The target is a CBS domain-containing protein from Halobacteriales, numbered sequentially from the first residue shown: MSEQTVADAMTTPVLTLDEETPIEEAAAAMVDRRIESVLVIDEACRPQGIFTSTDALRVVADAPEEATVAAYMTEDVVTVEADESLTAVAPMMVEEDLGHLPVTGPDGQVTGMLSRTDLTGHLPDVDATPPTPHTD

The binder is a nanobody, numbered the same way, and it starts as: QVQLQESGGGLVQPGGSLRLSCAASGSTSTIRGMGWYRQVPGKERELVATIYRNGDTGFADSARGRFTISRGNAKNTVYLQMNNLKPEDTAVYYCWSLTVGYWLEQTWGQGTQVTVSS

In silico complex, binder last:
């Protein structure tokens, strides 16, 4: 049995954007840090969405006069709690084909990020076959 | 960086009260939230109470109704008023902050002992 939790394996600190962040600023930050997605948070640091390279391409295609990340971000964010067991989380990441999951504390605030690499380094052999729910 | 300094811990009888304070210094403009966690030896830290820049608060079930959290006039100090204390509240209480530039991270104080015993 694994007693390791998400908190034991997660990565900190976490790169984030505010909902009001201008698209150009978000894109510049992503290019500078060579990342393809960034977590978007509200004033209480609760996850609100993920802004991705694909979202940035949509911005280019739409050519808006002005836009913020909130206008283009993906709002269906799957998260996990920091105190959850790693073995409980692994099927969800595999089934939903997720590279990383935002980690929330007990008040719903972001505290870290869990990647598939983090899982591989800590995880015993688990059955990754669903039935774990996807986007719901 | 942000530094946190706790004060106000001590020994109190069951049913008593204590007020903890935490002063933040350094890059305090990056603080989005502050609050308190506690830890009993051999157990994980657990949330007690939080207060965010927008005024939102959060409480653990064990604290709800007995504890209140507030911010001082200077905005970089938070207080935890603990009333009707029980032996189960005995723990090390850590001040906590959540700071955001582009990087979101947690910062912890050194902790202050609260002991509730008769």
């Amino acid at each position: 049995m694994s007693e390791q939790t998400v908190a034991d394996a997660m990565t900190t600190p976490v790169l984030t954007l505010d909902e009001e962040t201008p698209i150009e600023e978000a894109a510049a930050a992503m290019v500078d840090r060579r990342i393809e997605s960034v977590l978007v948070i509200d004033e209480a640091c609760r996850p609100q969405g993920i802004f991705t390279s694909t979202d940035a391409l949509r911005v280019v295609a739409d050519a808006p006069e002005e836009a913020t990340v909130a206008a283009y971000m993906t709002e269906d964010v799957v998260t996990v709690e920091a105190d959850e067991s790693l073995t409980a989380v692994a099927p969800m990441m595999v089934e939903e084909d997720l590279g990383h999951l935002p980690v929330t504390g007990p008040d719903g605030q972001v505290t870290g990020m869990l990647s598939r690499t983090d899982l591989t380094g800590h995880l015993p052999d688990v059955d990754a076959t669903p039935p774990t729910p996807h986007t719901d | 960086q942000v530094q946190l300094q706790e004060s106000g811990g001590g020994l109190v009888q069951p049913g008593g009260s204590l007020r903890l304070s935490c002063a933040a210094s350094g890059s305090t403009s990056t603080i989005r939230g502050m609050g308190w966690y506690r830890q009993v030896p051999g157990k994980e830290r657990e949330l007690v109470a939080t207060i965010y820049r927008n005024g939102d608060t959060g409480f653990a079930d064990s604290a709800r109704g007995r504890f209140t959290i507030s911010r001082g006039n200077a905005k970089n100090t938070v207080y935890l008023q603990m009333n009707n204390l029980k032996p189960e509240d005995t723990a090390v209480y850590y001040c906590w902050s959540l700071t955001v530039g582009y990087w979101l991270e947690q910062t912890w104080g050194q902790g202050t002992q609260v002991t509730v015993s008769s």

Every structure and every binding effect described here is a computer prediction; none of it has been measured in a laboratory.

What happens if Asp56Tyr swaps a small acid in the binder's CDR2 for a large aromatic residue? Measured against the starting design, which serves as the first parent sequence, this single replacement brings a large predicted loss, so Asp56 stays. In the parent, Asp56 forms a salt bridge with the target's Arg46. With Tyr56, the model finds no arrangement it can trust, so no new contacts can be read. A likely reason is charge: tyrosine is neutral and cannot pair with Arg46 as an acid does.

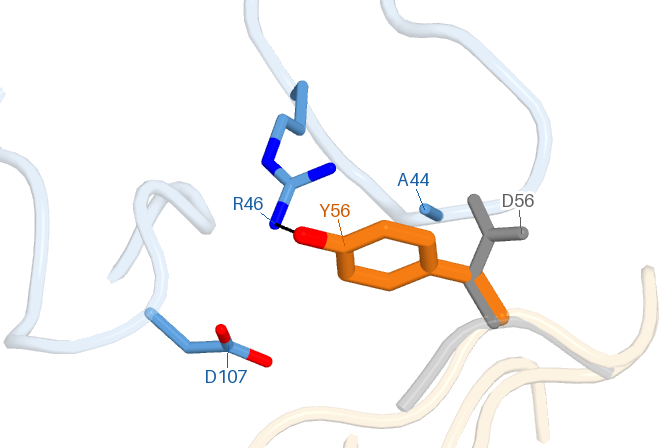
Close-up of Asp56Tyr near the target's Ala44, Arg46 and Asp107, with the old side chain in gray, the new one in orange and the target's residues in blue. Only one of the repeated predictions is pictured each time, with dashes for its possible hydrogen bonds; the text follows the consensus of the predictions, so the two can differ.

Can the binder take four replacements at once, Tyr52Trp and Arg53Leu in CDR2 with Trp96Leu and Leu98Thr in CDR3? This version ranks worse than the parent sequence, and none of the four is kept. Tyr52 rests against the target's Ala44 and hydrogen-bonds to Asp107. Trp52 touches Ala44, Cys45 and Gln109 but loses that hydrogen bond. Leu96 gives up the contact Trp96 makes with Gln109, and Thr98 keeps only a trace of the contact Leu98 has with Cys45 and Gln109. Position 53 has no steady contact either way. Arg32 gains contacts with Asp42 and Glu43, while Tyr102 loses Leu15. The smaller side chains at 96 and 98 probably cover less of the target, but the round cannot say which replacement matters most.

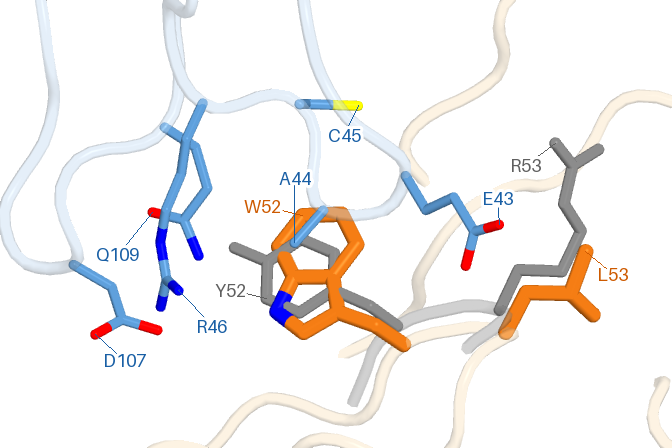
Close-up of Tyr52Trp and Arg53Leu, with the target's Glu43, Ala44, Cys45, Arg46, Asp107 and Gln109.

How does the binder respond to Tyr52Asn in CDR2 together with Trp96Leu, Val100Phe and Trp103Glu in CDR3? Predicted binding is greatly reduced, and the parent sequence stands. Before the change, Tyr52 meets Ala44 and Asp107, Trp96 meets Gln109, Val100 touches Ile41, and Trp103 covers Pro13, Val14, Leu15 and Arg33 of the target. Afterwards the model offers no dependable placement for any of the new side chains. Putting a charged glutamate where a broad aromatic ring meets Val14 and Leu15 may be part of the trouble, though four simultaneous changes leave the blame shared.

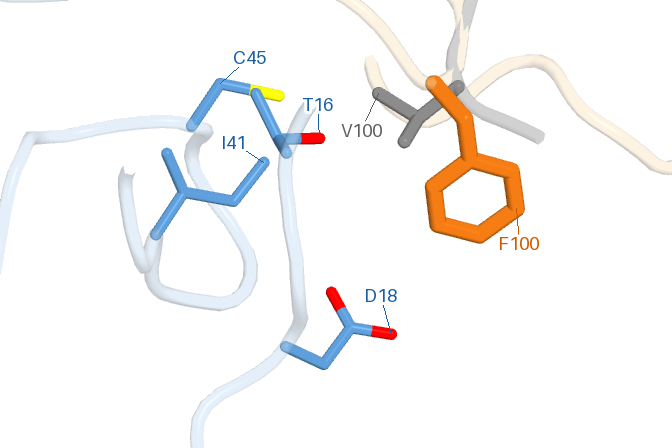
Close-up of Val100Phe, with the variant laid onto the earlier design's pose, beside the target's Thr16, Asp18, Ile41 and Cys45.

What do Thr57Glu and Gly58Asn in CDR2 do when combined with Val100Gly in CDR3? The trio ranks better than the parent sequence, and all three replacements are carried forward. Gly58 hardly meets the target's Asp107, whereas Asn58 rests firmly against it. Glu57, like Thr57, has no steady contact. Gly100 gives up the touch that Val100 has on Ile41. Asparagine's larger, polar side chain plausibly suits the space beside Asp107, but the gain belongs to the trio, since no replacement is tested alone.

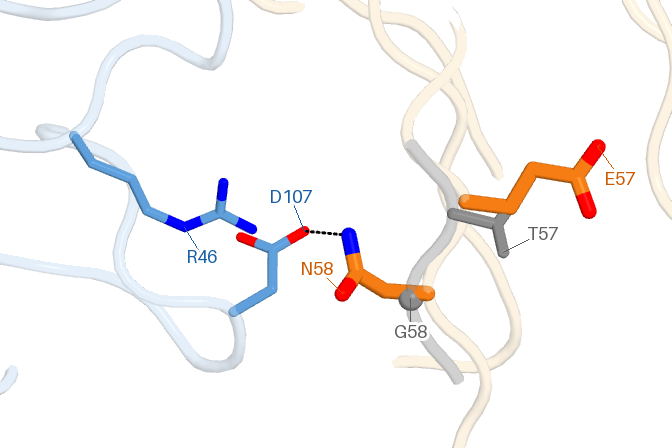
Close-up of Gly58Asn and Thr57Glu, with the target's Arg46 and Asp107.

Is there room for a charge at position 104 of CDR3, as in Leu104Glu? This one replacement produces a large predicted loss, and Leu104 remains in the parent sequence. Leu104 shares backbone-to-backbone hydrogen bonding with the target's Val14, and its side chain lies against Thr16 and Cys45. With Glu104 the modelled complex loses its settled arrangement. The probable reason is polarity: a charged side chain is poorly matched to a spot that a greasy one fills.

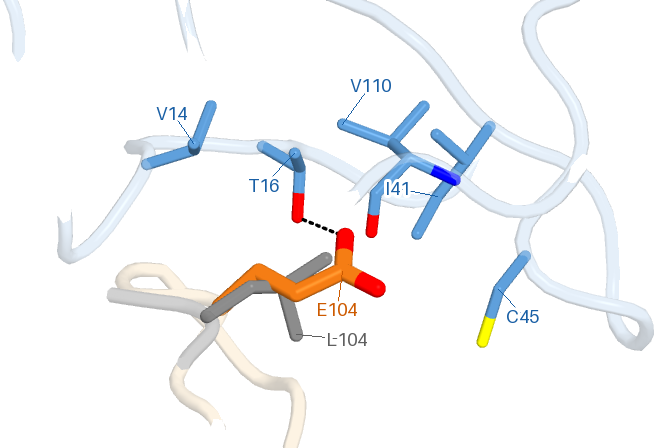
Close-up of Leu104Glu, with the target's Val14, Thr16, Ile41, Cys45 and Val110.

What follows from Asn58Gly in CDR2, which restores the original glycine, along with Gly101Asn, Leu104Ala and Gln106Glu in CDR3? Predicted binding is far weaker, and the parent sequence keeps all four of its own residues. In the parent, Asn58 lies against Asp107, Gly101 only grazes Thr16, Leu104 engages Val14, Thr16 and Cys45, and Gln106 touches Thr111. None of the replacements can be placed with confidence. Alanine is much smaller than leucine and may leave position 104 underfilled, but the round does not separate that effect from the other three.

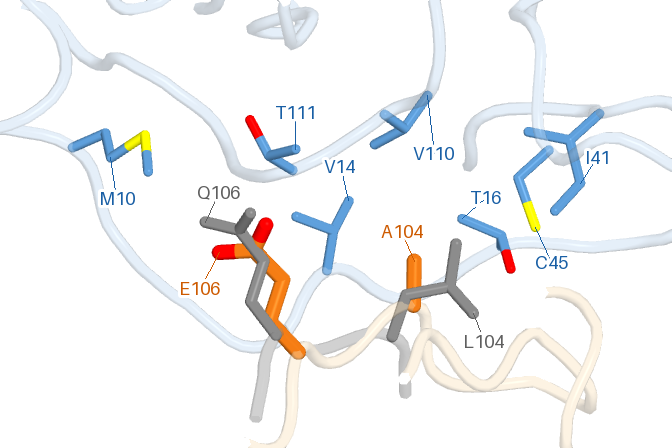
Close-up of Leu104Ala and Gln106Glu, with the target's Met10, Val14, Thr16, Ile41, Cys45, Val110 and Thr111.

Can the interface absorb Arg32Gln in CDR1, Tyr52Lys and Asp56Ala in CDR2, and Leu104Glu in CDR3? The combination ranks far worse, so nothing is carried forward. The parent has a salt bridge from Arg32 to the target's Asp18 and another from Asp56 to Arg46. Tyr52 sits among Ala44, Asp107 and Gln109, and Leu104 holds its place by Val14, Thr16 and Cys45. The new version has no reliable pose. Gln32 and Ala56 are both uncharged, so neither salt bridge could form. Leu104Glu already brings a large predicted loss alone, which makes it a likely contributor here, while the share of the others stays unknown.

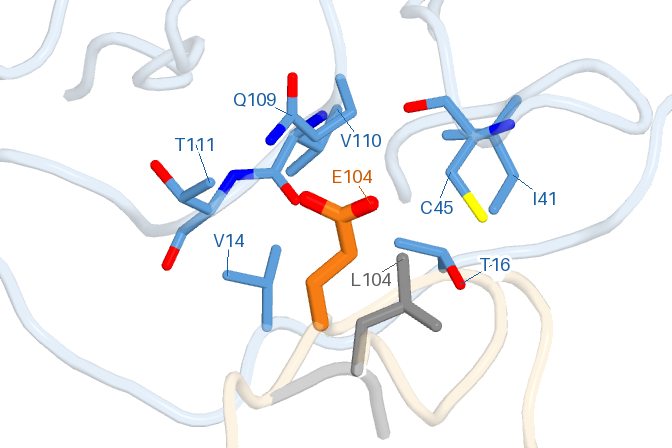
Close-up of Leu104Glu, with the variant laid onto the earlier design's pose, near the target's Val14, Thr16, Ile41, Cys45, Gln109, Val110 and Thr111.

Where does the binder go with Arg32Gly in CDR1, Tyr52His in CDR2, and Tyr102His and Glu105Leu in CDR3? It moves to a different place on the target, with a large predicted loss, and the parent sequence is retained. The original site pairs Arg32 with Asp18, Tyr52 with Asp107, Tyr102 with Thr16 and Glu25, and Glu105 with Pro13. In the new pose, His52 lies against the target's Glu95 and hydrogen-bonds to Glu96, which Gly32 only grazes. His102 meets His100, and Leu105 touches Thr74 and Val77. Losing the charge of Arg32 may weaken the hold on the original site, but the four changes cannot be untangled.

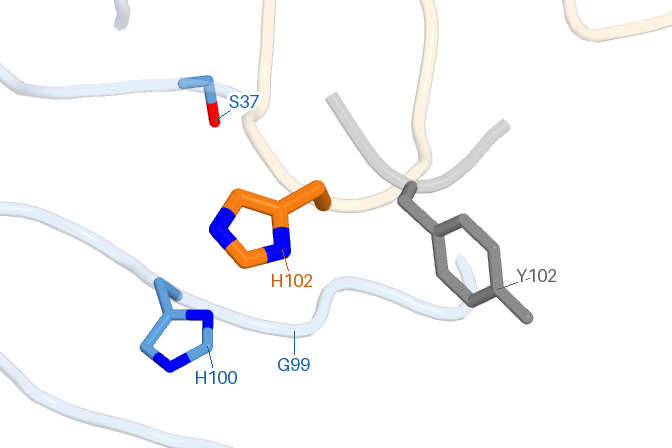
Close-up of Tyr102His, with the old binder laid onto the new pose, beside the target's Ser37, Gly99 and His100.

What is the effect of three CDR3 replacements, Leu98Ile, Gly101Asn and Leu104Pro? Together they rank far worse than the parent sequence, which is left as it is. Leu98 touches the target's Cys45 and Gln109, Gly101 barely reaches Thr16, and Leu104 contacts Val14, Thr16 and Cys45. Once all three change, the model no longer commits to a pose. Proline has a smaller side chain than leucine and may fill position 104 less well, yet this round alone cannot assign the loss.

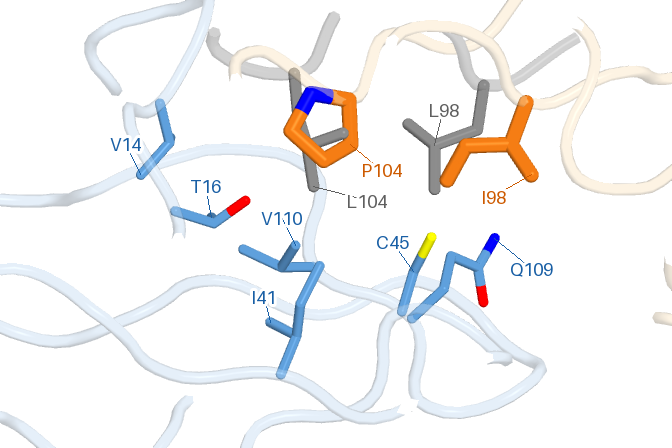
Close-up of Leu104Pro and Leu98Ile, with the target's Val14, Thr16, Ile41, Cys45, Gln109 and Val110.

And if Leu98Ile is made by itself? Predicted binding is improved, and Ile98 joins the parent sequence. Both residues are nonpolar and equal in size, differing only in where the side chain branches. Both rest against the target's Cys45 and Gln109, so the listed contacts do not explain the gain. The result does suggest that Leu98Ile is not what spoils the previous combination.

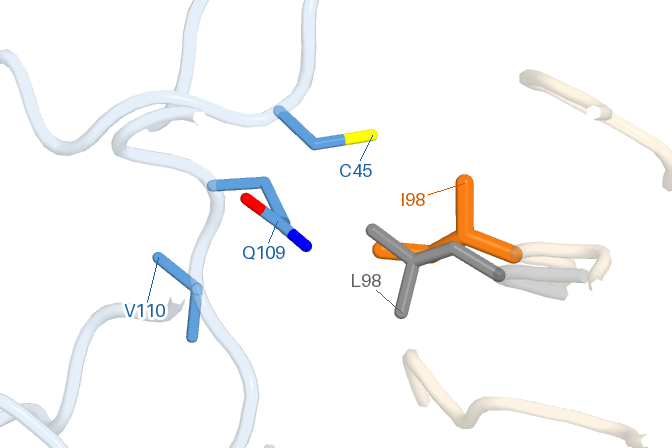
Close-up of Leu98Ile, with the target's Cys45, Gln109 and Val110.

Could an aromatic residue stand in for the arginine in CDR1, as in Arg32Tyr? The replacement ranks worse, and Arg32 stays in the parent sequence. Arg32 makes a salt bridge with the target's Asp18 and lies against Cys45. Tyr32 is hardly idle: it hydrogen-bonds to Asp18 and spreads over Asp18, Ile41, Glu43 and Cys45, while Tyr52 also picks up Cys45. More contacts do not bring a better prediction here, perhaps because the neutral tyrosine cannot offer the positive charge that Asp18 attracts.

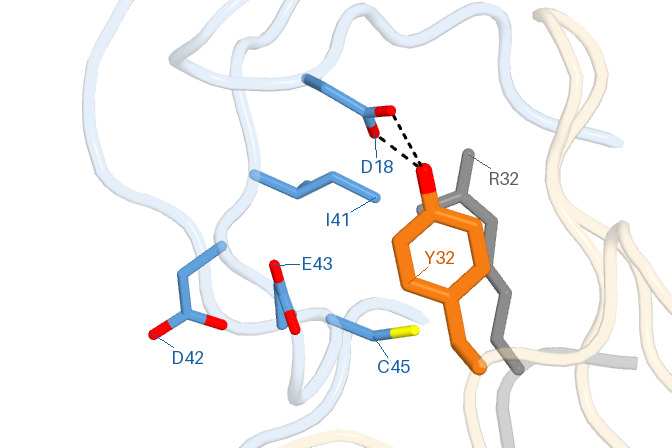
Close-up of Arg32Tyr, with the target's Asp18, Ile41, Asp42, Glu43 and Cys45.

How much rests on one hydroxyl group in CDR3, the one that Tyr102Phe removes? Enough for a predicted loss, so Tyr102 is kept. Both residues lie against the target's Leu15 and Leu17, and both keep their backbone hydrogen bonding to Thr16. Phe102 also reaches Ala29 and Arg33. What disappears is the hydrogen bond between Tyr102 and Glu25, which phenylalanine, with no hydroxyl, cannot make. That missing polar partner is the likeliest reason for the weaker prediction.

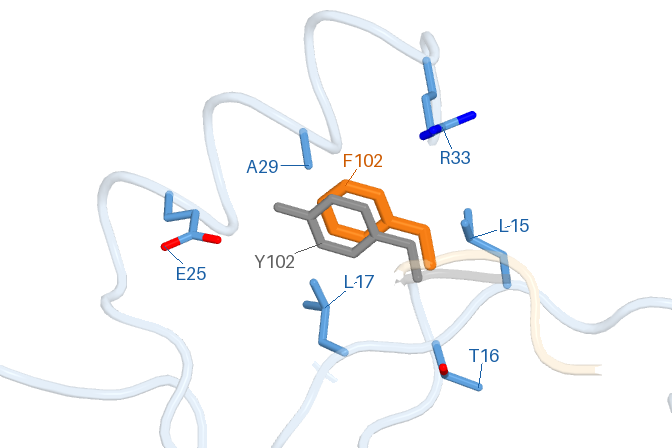
Close-up of Tyr102Phe, with the target's Leu15, Thr16, Leu17, Glu25, Ala29 and Arg33.

What becomes of CDR3 when Trp96Thr, Tyr102Val and Gln106Asn are made together? The predicted loss is large, and the parent sequence carries on unchanged. Trp96 covers the target's Gln109, Tyr102 engages Leu15, Thr16, Leu17 and Glu25, and Gln106 lies against Thr111. With the three new residues, no trustworthy pose emerges. All three are smaller than the residues they replace, so lost coverage is a reasonable suspicion, but the round does not show which loss counts most.

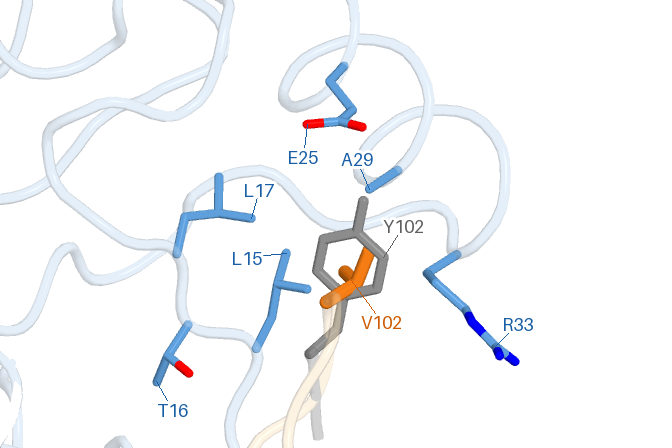
Close-up of Tyr102Val, with the target's Leu15, Thr16, Leu17, Glu25, Ala29 and Arg33.

Does position 52 in CDR2 need its hydroxyl, or will the ring alone do, as in Tyr52Phe? The replacement ranks worse, and Tyr52 holds its place. Tyr52 touches the target's Ala44 and Asp107 and hydrogen-bonds to Asp107. Phe52 stays against Ala44 but has no contact with Asp107. Since phenylalanine differs only by lacking the hydroxyl, the lost polar contact probably accounts for the weaker prediction.

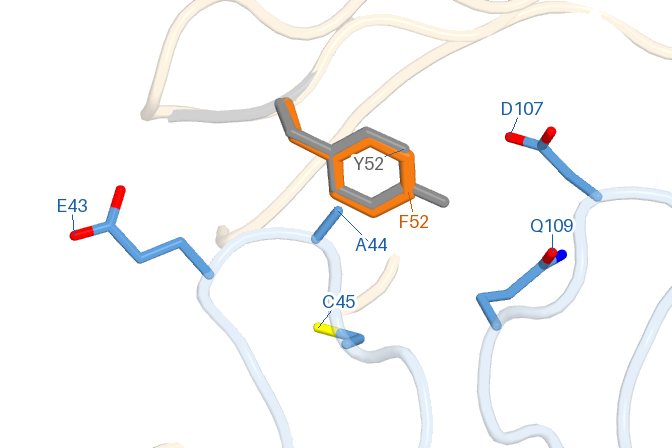
Close-up of Tyr52Phe, with the target's Glu43, Ala44, Cys45, Asp107 and Gln109.

Would a positive charge suit position 104, as in Leu104Arg? This single CDR3 replacement gives a large predicted loss, and Leu104 stays. In the current parent sequence, Leu104 shares backbone hydrogen bonding with the target's Val14 and nestles against Thr16, Ile41, Cys45 and Val110. Arg104 leaves the model without a confident arrangement. Arginine is bulky and charged, a probable mismatch for a place bordered by Ile41 and Val110.

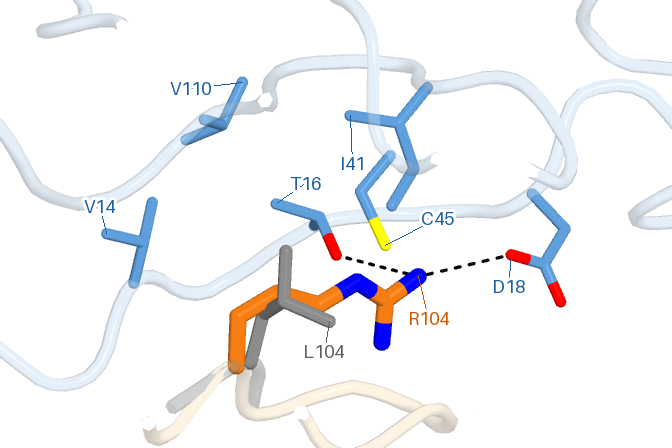
Close-up of Leu104Arg, with the target's Val14, Thr16, Asp18, Ile41, Cys45 and Val110.

What do Asp56Glu in CDR2 and Thr99Ser, Gly101Asp and Gln106Glu in CDR3 do as a group? The group ranks better, and all four replacements enter the parent sequence. By this stage Asp56 only grazes the target's Ala44, whereas Glu56 forms a salt bridge with Arg46. Glu106 keeps the contact that Gln106 has with Thr111 and adds hydrogen bonds to Gln109 and Thr111. Position 99 has no steady contact before or after, Asp101 loses a faint touch on Thr16, and Leu104 no longer reaches Val110. Glutamate's longer acidic side chain may help it meet Arg46, but the predicted gain belongs to the four together.

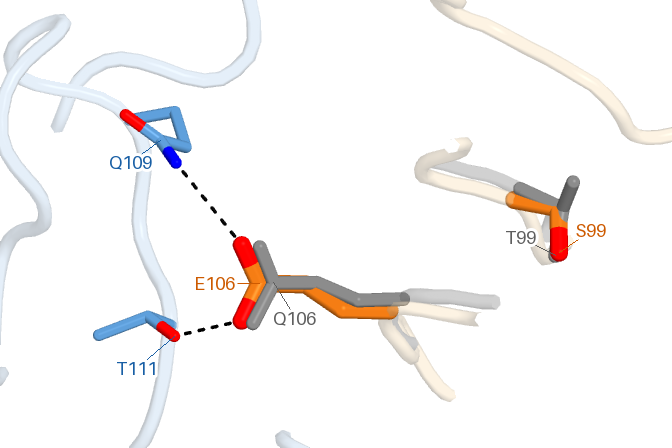
Close-up of Gln106Glu and Thr99Ser, with the target's Gln109 and Thr111.

How does the binder fare with Arg32Tyr in CDR1, Thr50Tyr in CDR2, and Trp103Ile and Glu105Leu in CDR3? Predicted binding is much weaker, and the parent sequence is kept. There, Arg32 pairs with the target's Asp18, Thr50 hydrogen-bonds to Asp107, Trp103 covers Pro13, Val14 and Leu15, and Glu105 touches Pro13. After the changes the pose is no longer dependable. Arg32Tyr alone gives a smaller predicted loss in its own round, so the other replacements, or the combination, probably add to the damage. Isoleucine is smaller than tryptophan and has no aromatic ring, which may matter at position 103.

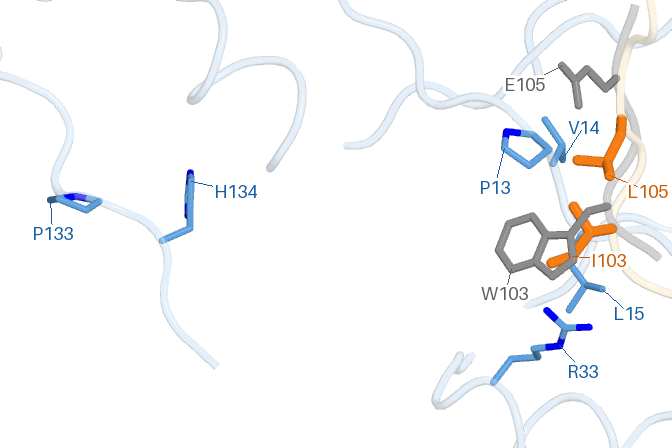
Close-up of Trp103Ile and Glu105Leu, with the target's Pro13, Val14, Leu15, Arg33, Pro133 and His134.

The best design overall is therefore the parent sequence left standing after these rounds. It differs from the start by Asp56Glu, Thr57Glu, Gly58Asn, Leu98Ile, Thr99Ser, Val100Gly, Gly101Asp and Gln106Glu, and its predicted binding is far stronger than that of the starting design. Its sequence is: QVQLQESGGGLVQPGGSLRLSCAASGSTSTIRGMGWYRQVPGKERELVATIYRNGEENFADSARGRFTISRGNAKNTVYLQMNNLKPEDTAVYYCWSISGDYWLEETWGQGTQVTVSS

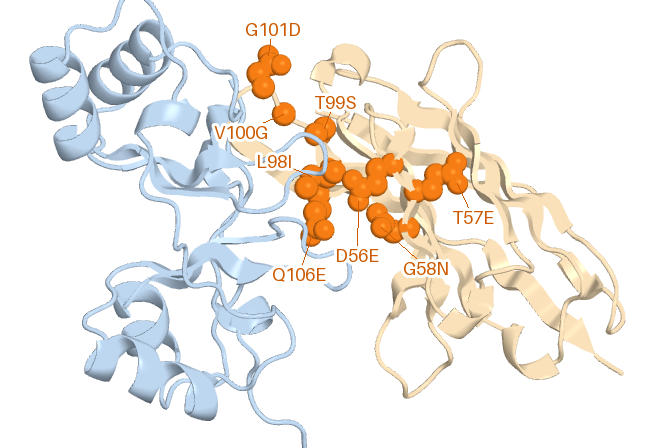
The whole final complex, with the target in pale blue, the binder in pale orange and the side chains that differ from the start shown as orange spheres.

What, then, does this target want from a binder? The predictions favor a nonpolar residue at the center and well-matched polar partners around it. Position 104 is the clearest case: leucine sits among Val14, Thr16, Ile41 and Cys45, and a charge of either sign there brings a large predicted loss. Alanine and proline appear only in losing combinations, so the case against them is less certain. Position 98 favors a branched nonpolar side chain, with isoleucine ahead of leucine.

Two tyrosines appear to need both ring and hydroxyl: Tyr52 for Asp107, and Tyr102 for Glu25. Phenylalanine alone ranks worse at either position. Arg32 answers the acidic Asp18, and tyrosine is a weaker substitute even with more contacts. Position 56 favors an acid facing Arg46. Tyrosine fails there by itself, while glutamate arrives in a group that ranks better.

Other lessons are more tentative. Asn58 beside Asp107 and Glu106 beside Gln109 and Thr111 both belong to improved groups, though Glu106 also appears in a losing one. Trp96 and Trp103 offer broad aromatic surfaces, and every combination that replaces either ranks worse, but neither is tested alone. The predictions favor keeping them, avoiding charge at position 104, and changing one contact residue at a time when the aim is to learn which one matters.